Client: The target is a transcription activator effector-binding protein from the Terrabacteria group, possibly a single domain: MNIEKCIVDSFIVIGKEGSTKDGDGFIEKLWDDANSHFNEVSHLAKKDDNGNLLGIWGVMSDFSHSFNPWENDFSQGLYLAGVECLDGSEAPLGWTKWVVPGYEYIYVENENNDTFQNVIKYLQENNITLAGAVHDFNCPETGKGYMFFPIRRLSN

The starting design is a 93-residue minibinder: SREERERLREEMREDLQEIKKVLREMLEEGKLSEEDFDDVLGQLQFLFATRSGEPAEALFRELREIAEEVGDAEEQLDLLKEKIREFQEEYSR

A model of the two together, with the target as the first chain:
Amino acid sequence: MNIEKCIVDSFIVIGKEGSTKDGDGFIEKLWDDANSHFNEVSHLAKKDDNGNLLGIWGVMSDFSHSFNPWENDFSQGLYLAGVECLDGSEAPLGWTKWVVPGYEYIYVENENNDTFQNVIKYLQENNITLAGAVHDFNCPETGKGYMFFPIRRLSN
Amino acid sequence: SREERERLREEMREDLQEIKKVLREMLEEGKLSEEDFDDVLGQLQFLFATRSGEPAEALFRELREIAEEVGDAEEQLDLLKEKIREFQEEYSR
């Protein structure tokens, strides 16, 4: 397991929001919905100098939209399946905007079903408390999935 | 199998890269606006990163054929957009 660190300032994600209360498979349905309607927000998506999307994020939050970790042993909370957008963007009808706080993260490639628990164990062993909800990241260029673990909230 | 899924994903990635190369050339030649380049590439990257399986793999092969074989830039762009929209509508339930 290759653990890396980065600092990411606050950013906007526009996506399709759902809840663990919506039933099994709700996250897959959110991604299907976002994909099927992506043309409605593609012009808002933030891009790098080569025209690549900057980030495709599955952002998580507690039920209060406070970006706290999912409750009940990471089993209950909210999910936003979306794309990182330009500053000042507003979500069109049918989409939801989250403003993700700035954090320092550790991140790892999502290699298998044990990856999440292995990182939680690593954090515990190193006396690091999650500063916020874990996020999924899908690399636009490679299609590889990562998990981002906030370890410190930025003061900005 | 895992090995077969990895091979198919790599094929999709290669198809995406060839499509992107053609779109980049059209942009540099003034045959494609920056707005259209960003929109089409964004849709393809979002689809690539969030969809898997045979229907998506078949779509990317078809899009690559359009990118490589259609000579008129306006027709090529229209066809690319149409196929992406058709896929999204068919698999939107």

How does it sit?

Consultant: The binder's second helix supplies most contacts. Its F46 nestles among target W31, A34, N35, F38 and I56, while its Q45 and F48 meet target loops. Its first and fourth helices add hydrogen bonds. All structures and binding effects here are computed, not measured.

Client: Binder Q45 hydrogen-bonds to target N52 and L53, and binder R51 forms a salt bridge with target D32. What about Q45->M with R51->L?

Consultant: Predicted binding is about level with the reference, our best design so far. M45 lies against target N52, L53, P140 and E141, while L51 only grazes N35. Packing may offset the lost polar bonds.

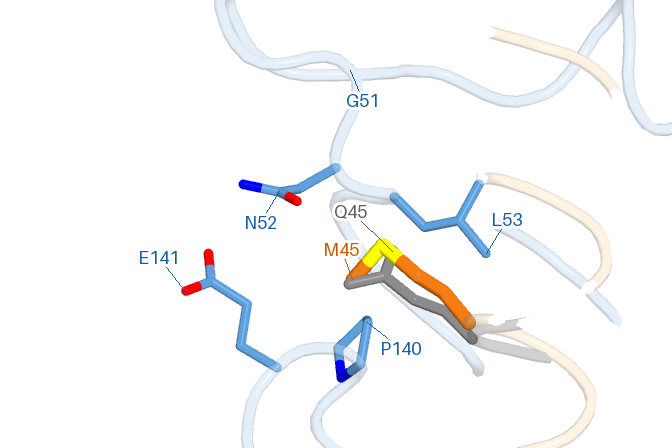
Q45->M near target N52, L53 and P140, with the old side chain gray, the new one orange and target residues blue. Dashes in these pictures mark polar contacts in a single prediction; a bond that most other predictions lack is treated as absent in the text.

Client: And M26->E, L44->A and F87->Y, where the old residues have no lasting target contact?

Consultant: These are predicted to leave binding much the same. The replacements also stay off the target, which probably explains it.

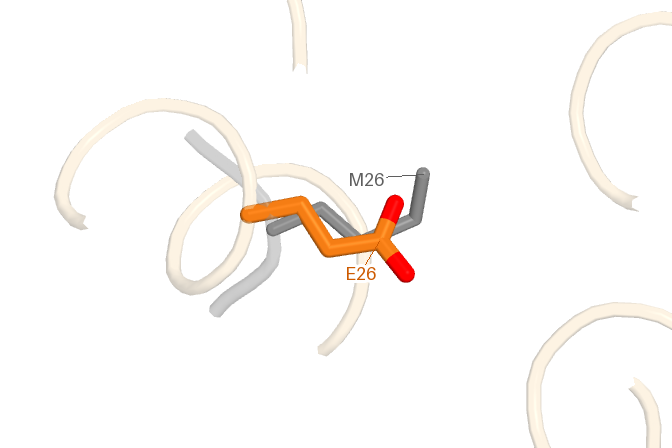
M26->E, with no target residue close enough to draw.

Client: Binder R9 brushes target G143, and binder R13 brushes E141 and T142. What do R9->Q and R13->S do?

Consultant: Again, little change in binding is predicted. Both new residues remain marginal, suggesting these arginines contribute little.

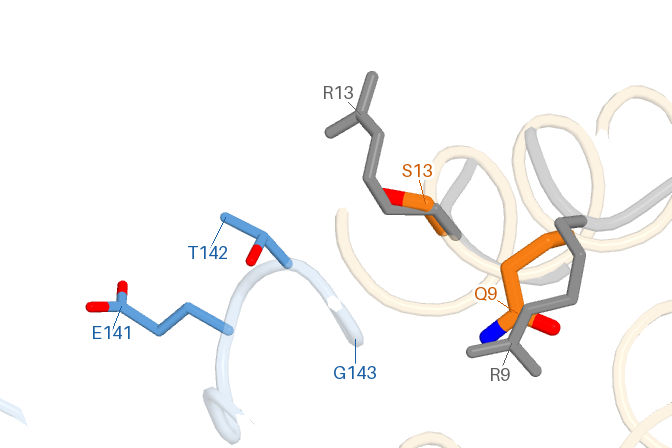
R9->Q and R13->S near target E141, T142 and G143.

Client: Next is Q43->H with R51->Y. Binder Q43 rests on target F38 and N39, and R51 pairs with target D32.

Consultant: Modelled binding holds steady. H43 keeps its neighbours and bonds to the target N39 backbone. Y51 hydrogen-bonds to target D32, apparently an adequate substitute for the salt bridge.

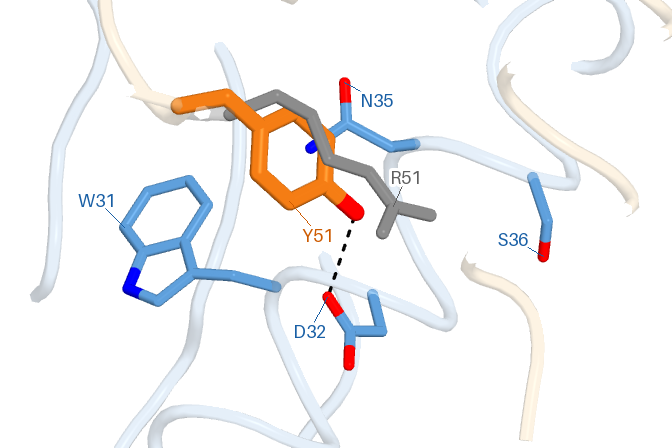
R51->Y beside target D32 and N35.

Client: What about D38->L and Q88->Y? Binder D38 touches target K47, while binder Q88 bonds to the target N35 backbone and touches S36.

Consultant: The pair is predicted to make no real difference. L38 meets target K47 and G51, and Y88 bonds to N35 and touches S36. Both seem to fill their predecessors' roles.

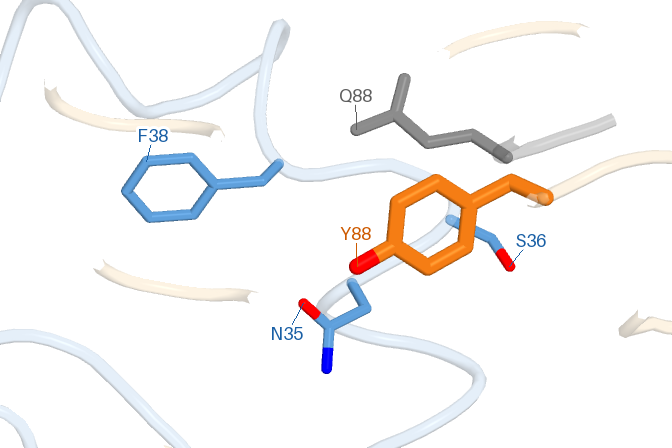
Q88->Y beside target N35 and S36.

Client: Suppose Q45->S and R51->G replace the binder residues bonded to target N52, L53 and D32?

Consultant: That is predicted to diminish binding. S45 touches only target L53, and G51 has no stable contact. Methionine and leucine are tolerated here, so lost reach is a likely cause, though glycine may also loosen the binder's loop.

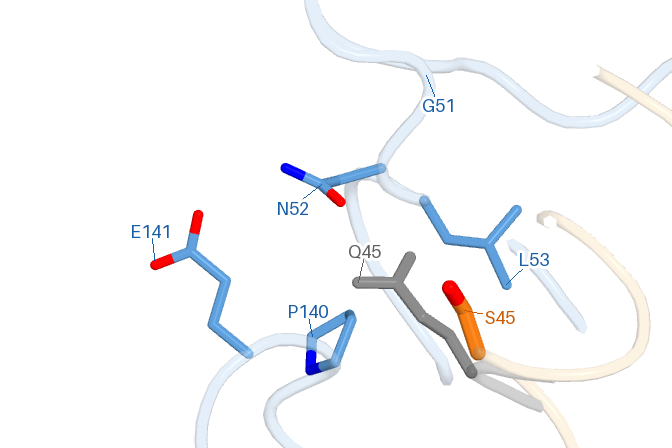
Q45->S near target N52, L53 and P140.

Client: Binder F48 covers target T142 and G143. How does F48->H fare alongside Q88->Y, at the target N35 and S36 contact?

Consultant: This design is also predicted to diminish binding. H48 keeps only target T142, and Y88 packs without its hydrogen bond. Since Y88 is tolerated earlier, suspicion falls on the smaller, more polar histidine.

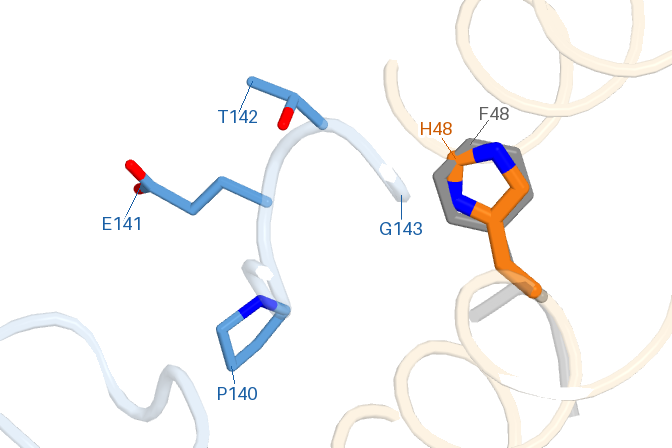
F48->H near target T142 and G143.

Client: Consider R13->Y, Q45->M and L47->R. Binder R13 skims target E141 and T142, Q45 bonds to target N52 and L53, and L47 skims target N35.

Consultant: Expected binding matches the reference. Y13 stays peripheral, M45 packs as before, and R47 bonds to the target N35 backbone. Position 45 again seems to accept a long nonpolar side chain.

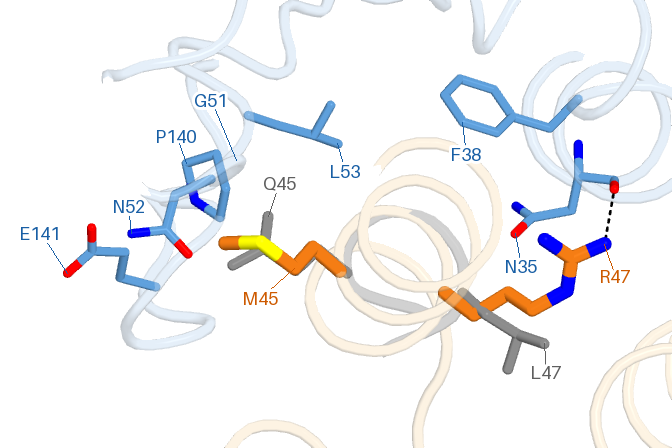
Q45->M and L47->R near target N35, N52, L53 and P140.

Client: What of F46->W, in the target pocket lined by W31, F38 and I56, with L47->Q at the edge of target N35?

Consultant: Together they are predicted to diminish binding. W46 additionally reaches target G82 and V83 and bonds to N35, while Q47 stays marginal. However, binder D39 loses its bond to target S42, and binder R51 loses its salt bridge. The larger ring may shift the helix, though neither mutation is isolated.

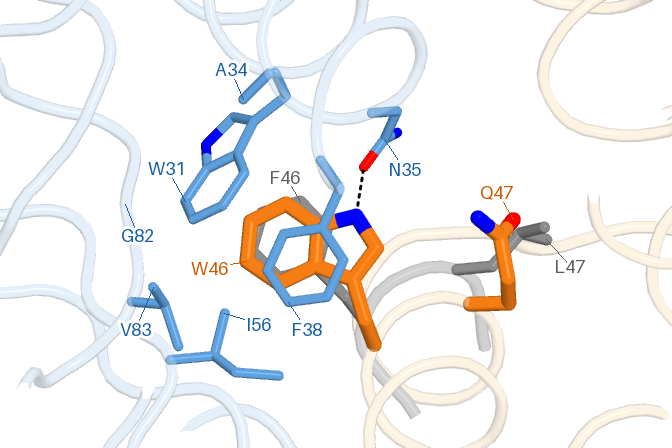
F46->W and L47->Q near target W31, N35, F38 and I56.

Client: And L47->H with A49->G? Binder L47 grazes target N35, and binder A49 grazes target I56, N138 and C139.

Consultant: The prediction is that they diminish binding, although H47 bonds to target N35 and the G49 backbone bonds to target N138. The new contacts don't explain this; glycine may destabilize the helix.

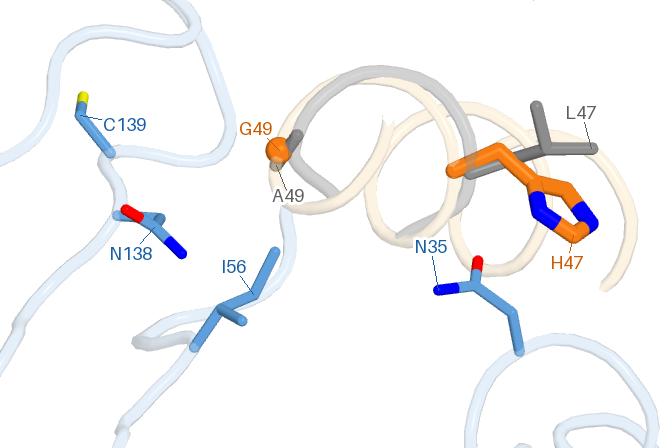
A49->G and L47->H near target N35, I56, N138 and C139.

Client: How about R51->Y, at the salt bridge to target D32, with Y91->M, where the tyrosine lightly touches target S36?

Consultant: This design is predicted to boost binding and becomes the reference, so both mutations carry forward. Y51 bonds to target D32 and rests on N35, while M91 just brushes D32. Y51 gives no gain alongside H43, so the combination may matter, but the contacts don't show why.

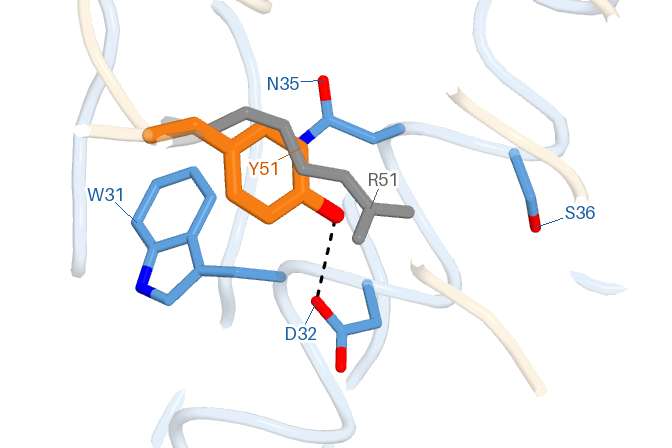
R51->Y near target W31, D32 and N35.

Client: On that reference, what do R13->I, L47->N and F48->E do? Binder R13 skims target E141 and T142, L47 now rests on target N35, and F48 covers target T142 and G143.

Consultant: They are predicted to diminish binding. I13 touches target G143 and N47 bonds to N35, but E48 scarcely reaches G143. Losing the ring and placing an acid near target E141 are plausible causes.

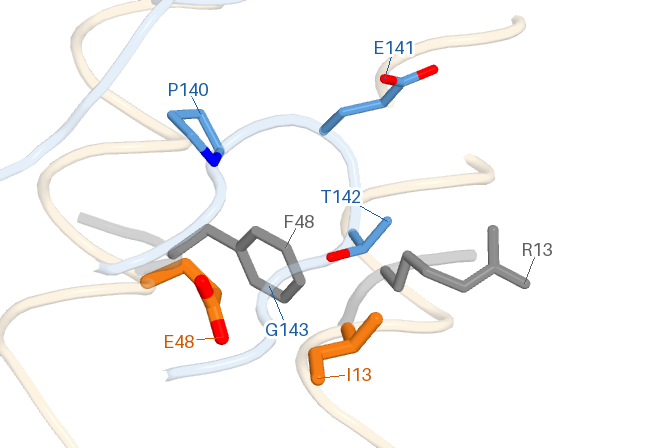
F48->E and R13->I near target E141, T142 and G143.

Client: And Q45->A with F48->R, replacing the bonds to target N52 and L53 and the ring over T142 and G143?

Consultant: These too are predicted to diminish binding. A45 retains only target L53. R48 touches target G143 and bonds to the P140 and E141 backbones, apparently without compensating. Either mutation could be responsible.

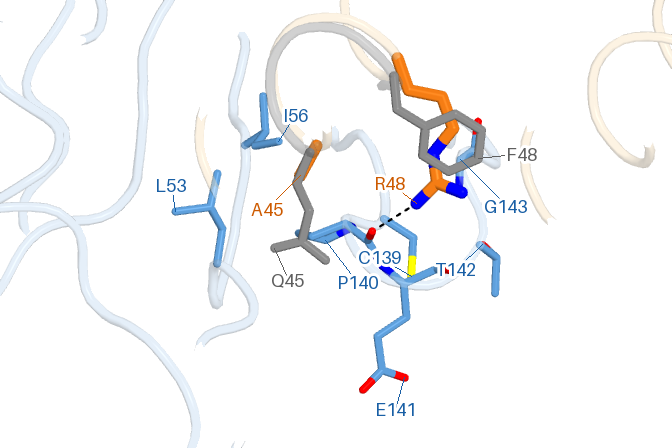
Q45->A and F48->R near target L53, P140, E141 and G143.

Client: In the reference, binder R9 bonds to the target G143 backbone and binder K20 to target N52. What about R9->K and K20->E?

Consultant: Computed binding is essentially unchanged. K9 and E20 make only glancing contact, so those bonds appear dispensable.

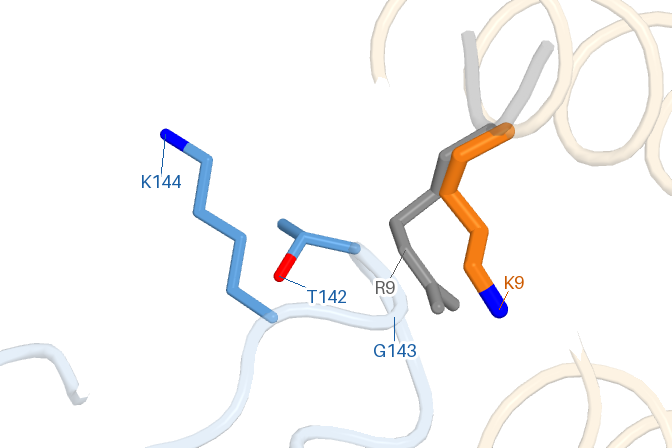
R9->K near target T142, G143 and K144.

Client: What about D38->E, D78->S and Q88->N? Binder D38 touches target K47, D78 has no lasting contact, and Q88 engages target N35 and S36.

Consultant: The trio is predicted to boost binding and becomes the reference. E38 and N88 preserve the old contacts, S78 stays off the target, and binder Q43 gains a bond to the target N35 backbone. A subtly better fit is possible, but no single mutation can take the credit.

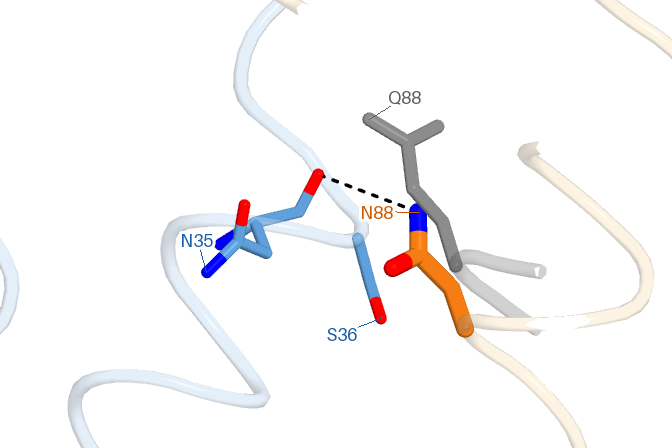
Q88->N beside target N35 and S36.

Client: Which design is best overall?

Consultant: That one, carrying D38->E, R51->Y, D78->S, Q88->N and Y91->M. It is predicted to boost binding over the start, with a confidently modelled interface: SREERERLREEMREDLQEIKKVLREMLEEGKLSEEDFEDVLGQLQFLFATYSGEPAEALFRELREIAEEVGDAEEQLSLLKEKIREFNEEMSR

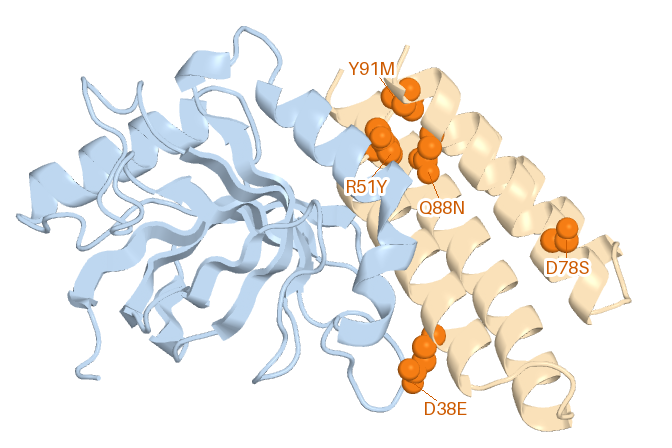
The final complex, with the target pale blue, the binder pale orange and changed side chains as orange spheres.

Client: What does this target want from a binder?

Consultant: The predictions favor an interface carried by the binder's second helix: phenylalanine at 46 in the target's W31, F38 and I56 pocket, phenylalanine at 48 over T142 and G143, and a long glutamine or methionine at 45 against N52, L53 and P140. Around these, the best design has polar partners for target D32 and N35, including binder Y51, Q43 and N88.

Since the mutations come in groups, the cautions are inferences. The predictions argue against short residues at binder 45, tryptophan at 46, polar or charged replacements at 48, and glycine at 49 or 51. They also suggest that an extra hydrogen bond is a poor trade for established packing.